Side-chain changes in a helical minibinder against a cyanobacterial DUF5602 protein

A surface built largely from loops and rich in proline poses a particular chemical problem: a binder must fit against small nonpolar rings while also accommodating exposed polar backbone. The site considered here, on a DUF5602 domain-containing protein from Cyanobacteriota, is of this kind. Nothing is measured in the laboratory, and all structures and outcomes are computed predictions.

The target sequence is: MRPFQTLLYSTSAALVLLSATGYSQVSNLGLESTPEPIASMASVSEDSPSQPSVIEGTPQSLGNGTIRTYVALDGHNYPQEVGVIITEEALTELPQEGTELLLPLPFQAESTAIDHIALDWRPHGHPPEPIYGDAHFDIHAYTITPAEREAITAQGADLEKTYKTPAPEYIPAGYVLAPDSAEPRMGAHWVAPTAAEFQGHPHGFEHTLIYGFYNGAIAFIEPMVSLDFLASQQDFEGAFALPQSYARRGLYPTRYRVAYSEATQEYVVALTNFSEP

The starting minibinder, of 64 residues, is: SKEEIKKKIIDDIIRLSVKADLLIRLLENNPGSGDQEAIEETAEYLADTMERIEENIKKYIALN

Here is the predicted structure of the unmutated complex.
Amino acid sequence: MRPFQTLLYSTSAALVLLSATGYSQVSNLGLESTPEPIASMASVSEDSPSQPSVIEGTPQSLGNGTIRTYVALDGHNYPQEVGVIITEEALTELPQEGTELLLPLPFQAESTAIDHIALDWRPHGHPPEPIYGDAHFDIHAYTITPAEREAITAQGADLEKTYKTPAPEYIPAGYVLAPDSAEPRMGAHWVAPTAAEFQGHPHGFEHTLIYGFYNGAIAFIEPMVSLDFLASQQDFEGAFALPQSYARRGLYPTRYRVAYSEATQEYVVALTNFSEP
Amino acid sequence: SKEEIKKKIIDDIIRLSVKADLLIRLLENNPGSGDQEAIEETAEYLADTMERIEENIKKYIALN
């Protein structure tokens, strides 16, 4: 038996740091006011190629504000970003108990592997307390449908599927199963031991990226961000480790970001830089 | 205060236990060339954390 028995503590999870912002903004209308009768041609009204666009989901209440999903498309209508927009007011009067919001994605995200987002508000964090005890948000970007997610009980006989070791090509480099990390409607949590939250900071973590697994395949990709880091209005963008391949088809993210826009007074937490695996 | 030092000691013991367990899982999952760097970082972390625990135990004992 190992000298550091972990059967009492551990439910999730891990982190990566750094770097500058990548928030882009669409502005400018290029419309002319004089329509012409047309014999033929290329003057068909098409939005200018190369103009990025942002499509937002329906807002839901959070605290004194709102949260909503978004997808950012490039000039060829490929998803670049999938995430959430949180109003500054949402960080006040947050619920005193844990809260989950299911957040459907706009249709324009359908070419990604991300089916929907769930926000989990953790006003008291979760174990291990020195690591994740601070108030934080979990942004679960699920690759499985809501029906598949509801079928995950992560207990009893279902623990076999919950803890099933993935094929090596599906394991993100440097990620390991966090012990005792099974959760209903999620699966098991996989973490990077080299992540910043495991470096002994007195206040736990600022932000991190967790993978969820069920039945040997990724079930979700999860940025986590502390309330304090979000409220500090600092920006972060960085890469995270990827598997060699994915069990489910679609575009997959390679980076995540946390940002604050002074112009809109809103926060963003998003998976970014989507590409074919 | 004595209670603050006690909390730091307890928290560091939990951190040590978590990091050590994650290292063991990393080693069990088929160590590659990239794993050597993670092992070295973890060993450094464990050593630093143990030193901090020892220092705080000494401070705790010195208080009435």

Initially, the binder's first helix lays D11, I14 and R15 against target P130, and V18, L22 and L26 along a nonpolar stretch that includes target I131, V176, P193 and F198. Its second helix contributes Y45. Each step changes the current lead, meaning the best binder so far.

Modeling suggests that R15Q, D21Y and Y45K together cost the binder affinity. Beforehand, binder R15 rests on target P130, D21 grazes target R2 and P179, and Y45 covers target F198, Q199 and G200. The variant cannot be placed reliably. Losing the tyrosine ring is a plausible cause, though it is not isolated, and the starting design stays.

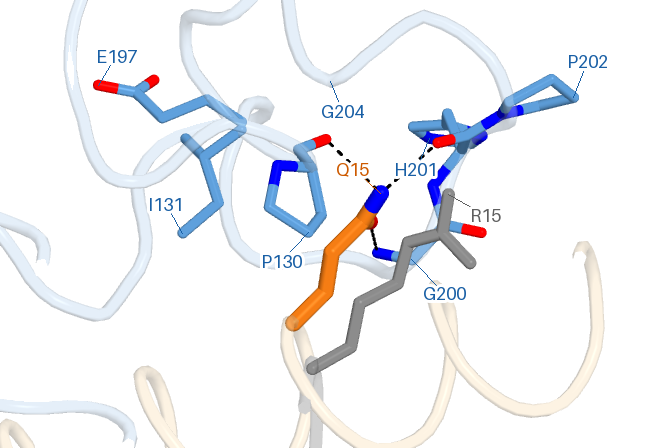
R15Q near target P130, I131 and G200, with the old side chain gray, the new one orange and target residues blue. Only one of the repeated predictions is pictured each time, with dashes for its possible hydrogen bonds; only those that persist from model to model count as bonds in the text.

A first look at L16I, L22F and I24K predicts serious harm to binding, and the set is dropped. Binder L22 sits among target V191, P193 and F198, whereas L16 has no lasting contact and I24 only brushes target R2. Without a dependable model of the variant complex, crowding at the interface cannot be distinguished from disturbance of the binder's fold.

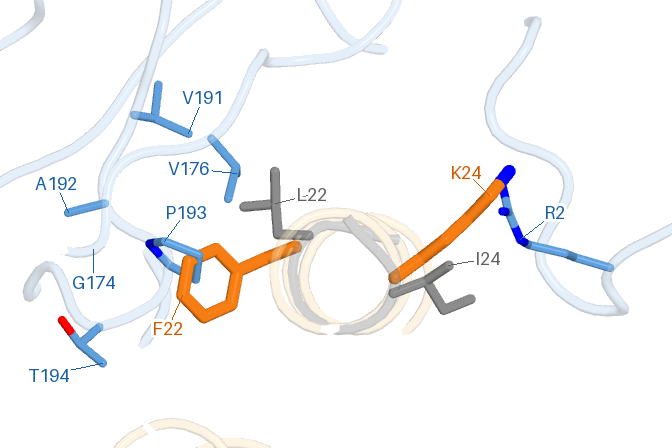
L22F and I24K, overlaid on the earlier pose, with target R2, V176, V191 and P193.

In the L16G and L22F variant, the computed interaction is greatly weakened, and no clear binding mode emerges. The leucine facing target V191, P193 and F198 is again replaced, but glycine may also destabilize the first helix, so phenylalanine cannot be singled out. Neither change is kept.

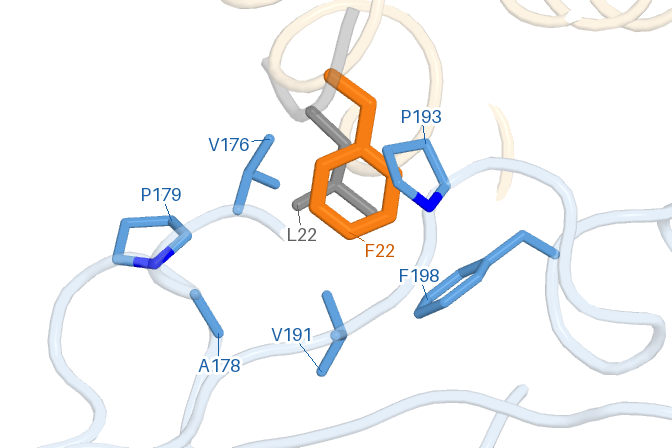
L22F, overlaid on the earlier pose, among target V176, V191, P193 and F198.

With R15W and D21S, the predicted association deteriorates sharply, leaving the placement uncertain and the current lead unchanged. A rigid indole may fit poorly where flexible R15 meets target P130, while serine shortens a side chain that scarcely reaches target R2 and P179.

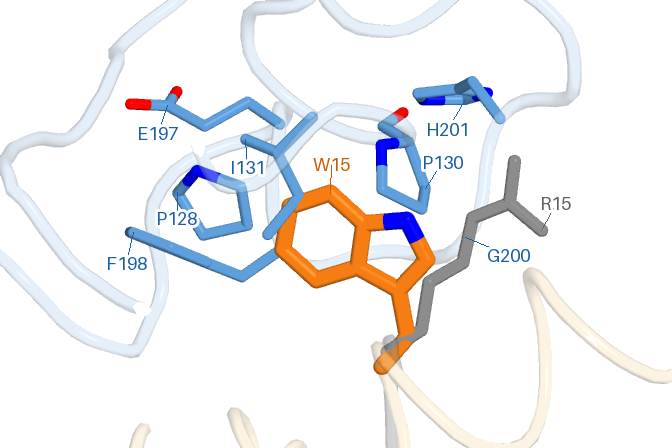
R15W, overlaid on the earlier pose, beside target P130, I131 and F198.

Modeling suggests that, upon I14V and V18L, the binder gains affinity. Binder V14 still touches target P130, and in a shifted pose L18 keeps valine's contacts with target P128, I131 and F198 while adding P179. The longer side chain probably fills this nonpolar patch better. Both changes enter the current lead.

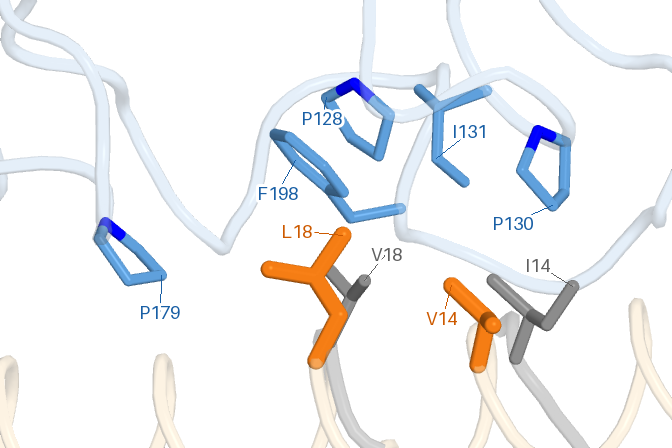
V18L and I14V with target P128, P130, I131, P179 and F198.

The pairing of I5V and E41K appears, by prediction, to hurt binding badly and is discarded. Binder I5 makes no steady contact, while E41, on the second helix, lies against target Q199. The variant has no trustworthy pose, so the contacts leave the cause open.

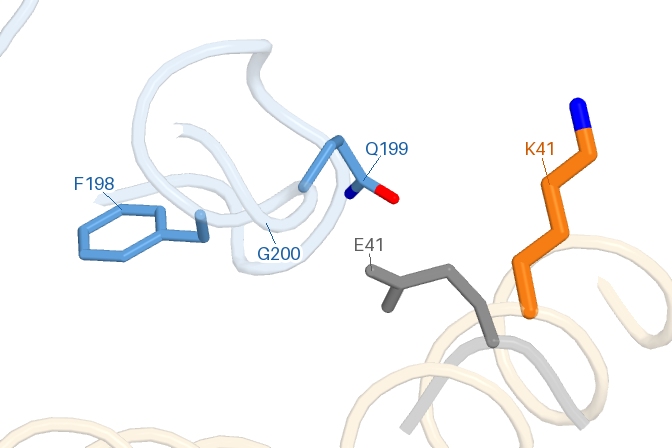
E41K near target F198, Q199 and G200.

In the L18F and E41K variant, the modeled interaction is strengthened, and both changes are carried forward. Binder F18 meets the same residues as leucine, perhaps with broader contact against the proline rings and target F198. The binder shifts, and position 41 exchanges target Q199 for T194. Binder K19 gains a hydrogen bond to the target's Q199 backbone, D21 settles on target P179, and T42 meets target P193 as L26 leaves it. Since E41K also occurs in the previous step, its effect may depend on the accompanying change.

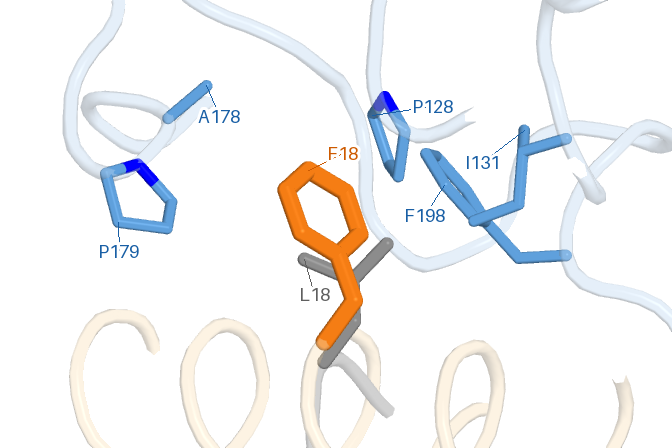
L18F among target P128, I131, P179 and F198.

With P31R, the computed association worsens, so proline stays. Neither residue at this binder loop position steadily touches the target, yet binder K19 and Y45 lose hydrogen bonds to the backbone of target Q199 and T194, and D48 leaves target G200. Proline may help indirectly by restraining the loop between the helices.

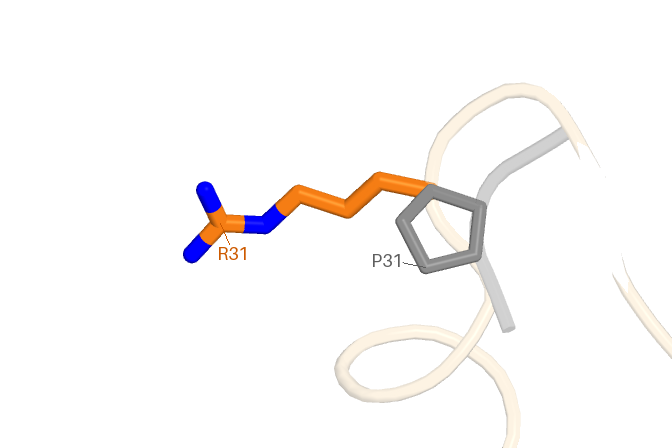
P31R, with no target residue near enough to be drawn.

Modeling suggests that Y45R costs the binder much of its affinity, and it is not retained. Tyrosine lies across target T194, F198 and Q199 and hydrogen bonds to the T194 backbone, whereas arginine keeps only the Q199 contact. As the pose moves, binder L26 regains target P193, but K19, D48 and R52 lose contacts with target Q199, G200 and P202. A flat ring bearing a hydroxyl seems to suit this mixed surface better than a flexible cation, consistent with the earlier set containing Y45K.

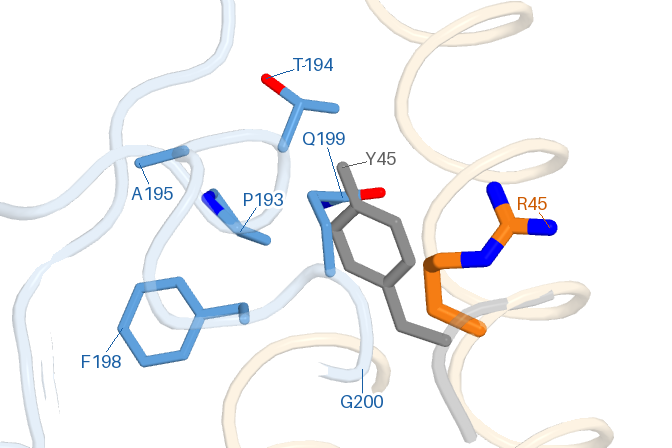
Y45R beside target T194, F198 and Q199.

Taken together, F18W, L22I and R52M are predicted to damage binding severely, with no reliable placement, and are set aside. Tryptophan may overfill the patch at target P128 and I131, and β-branched isoleucine may fit poorly against target V191 and P193. Methionine cannot reproduce arginine's hydrogen bond to the backbone of target G200. Any of these could contribute.

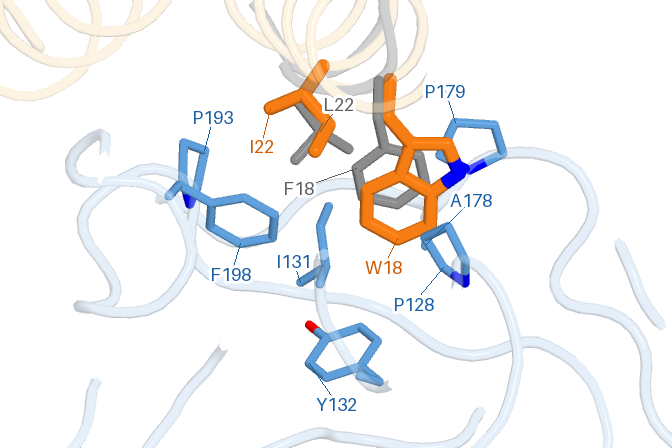
F18W and L22I with target P128, I131, P179, P193 and F198.

In the L22A variant, the predicted interaction is much weaker and the binding mode unresolved. Leucine, which is retained, spans target V176, V191, P193 and F198. A methyl group presumably leaves that space unfilled, and this single change argues directly for nonpolar bulk here.

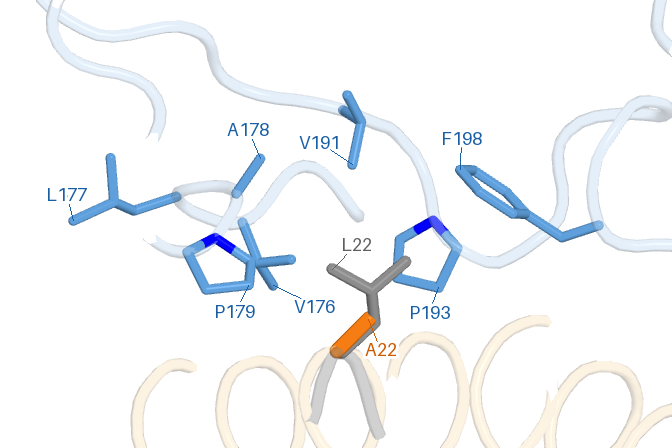
L22A, overlaid on the earlier pose, among target V176, V191, P193 and F198.

With K19L, the modeled association improves, giving a new current lead. Leucine stays against target F198 but gives up lysine's hydrogen bonds to the backbone of F198 and Q199. Binder R15 and L26 gain contacts with target G200 and P193, while D48 loses its contact with G200, and R52 loses its G200 hydrogen bond and its contact with target P202. Those polar bonds at position 19 may not repay the cost of removing water from a charged group.

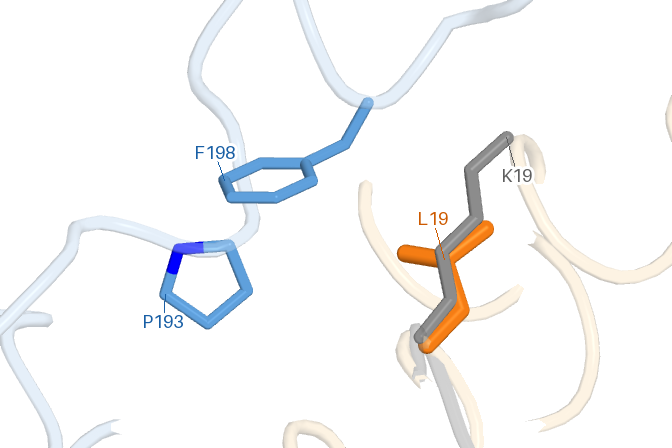
K19L near target P193 and F198, with the old binder overlaid on the new pose.

Modeling suggests that P31I and R52I bring a large loss of affinity, and both are rejected. Binder I31 reaches target I171, while position 52 loses only glancing contacts with target Q199 and G200. These differences explain little, although the loss of proline may again loosen the loop.

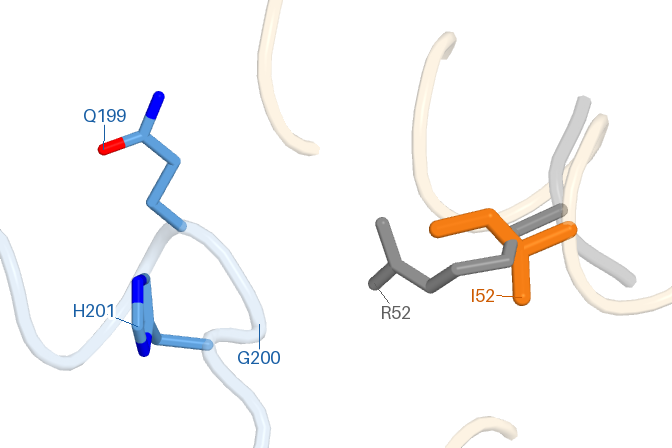
R52I near target Q199, G200 and H201.

The combination of F18L, L22F and N29Q is predicted to help binding and is adopted. Binder F22 takes over leucine's contacts with target V176, V191, P193 and F198, while L18 touches only target P128 and I131. In the loop, Q29 hydrogen bonds to the backbone of target Y175, where asparagine has no stable contact. The pose shifts, with binder R15 leaving target P130 for F198 and L19 releasing F198. The smaller residue at 18 may make room for the ring at 22, but no change is isolated, and both earlier L22F variants also alter binder L16.

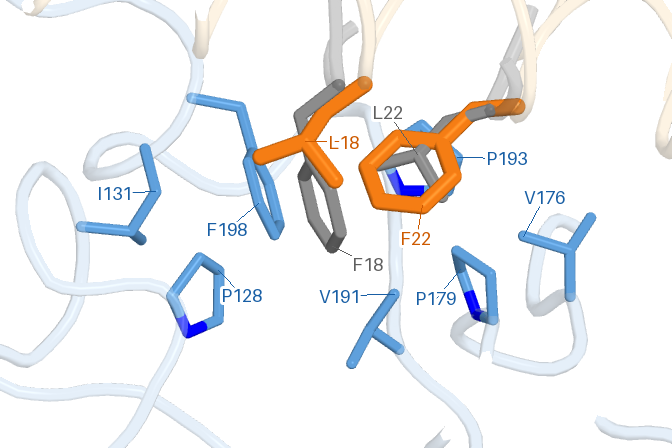
L22F and F18L with target P128, I131, V176, V191, P193 and F198.

This design is the best overall and is predicted to bind far better than the start, through a confidently modeled interface. It carries I14V, V18L, K19L, L22F, N29Q and E41K: SKEEIKKKIIDDIVRLSLLADFLIRLLEQNPGSGDQEAIEKTAEYLADTMERIEENIKKYIALN

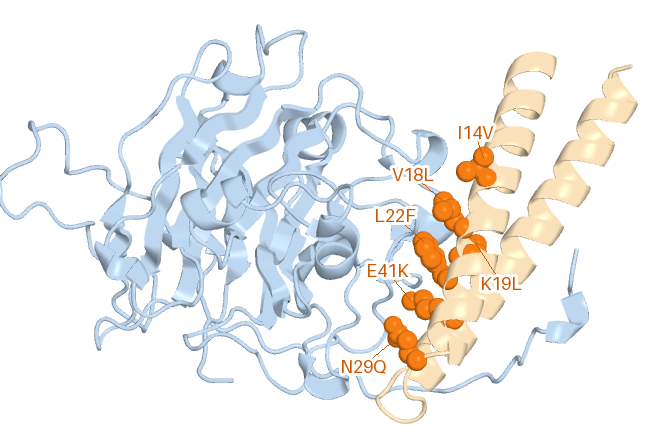
The whole final complex, with the target pale blue, the binder pale orange and side chains that differ from the start as orange spheres.

The predictions favor a nonpolar helical face bordered by hydrogen bonds to the target backbone. Binder position 22 calls for leucine or, in a suitable context, phenylalanine against target V176, V191, P193 and F198. Position 18 takes leucine or phenylalanine against target P128 and I131, and position 19 prefers leucine to lysine. Tyrosine at 45 supplies both packing and a hydrogen bond at target T194, while binder R25, Q29, D35 and R52 engage the backbone of target L177, Y175, G174 and Q199, respectively. The predictions disfavor alanine at 22, arginine at 45 and replacement of the loop proline at 31. Tryptophan at 15 or 18 and changes to L16 also warrant caution, although these fare poorly only as parts of combinations and are never tested alone.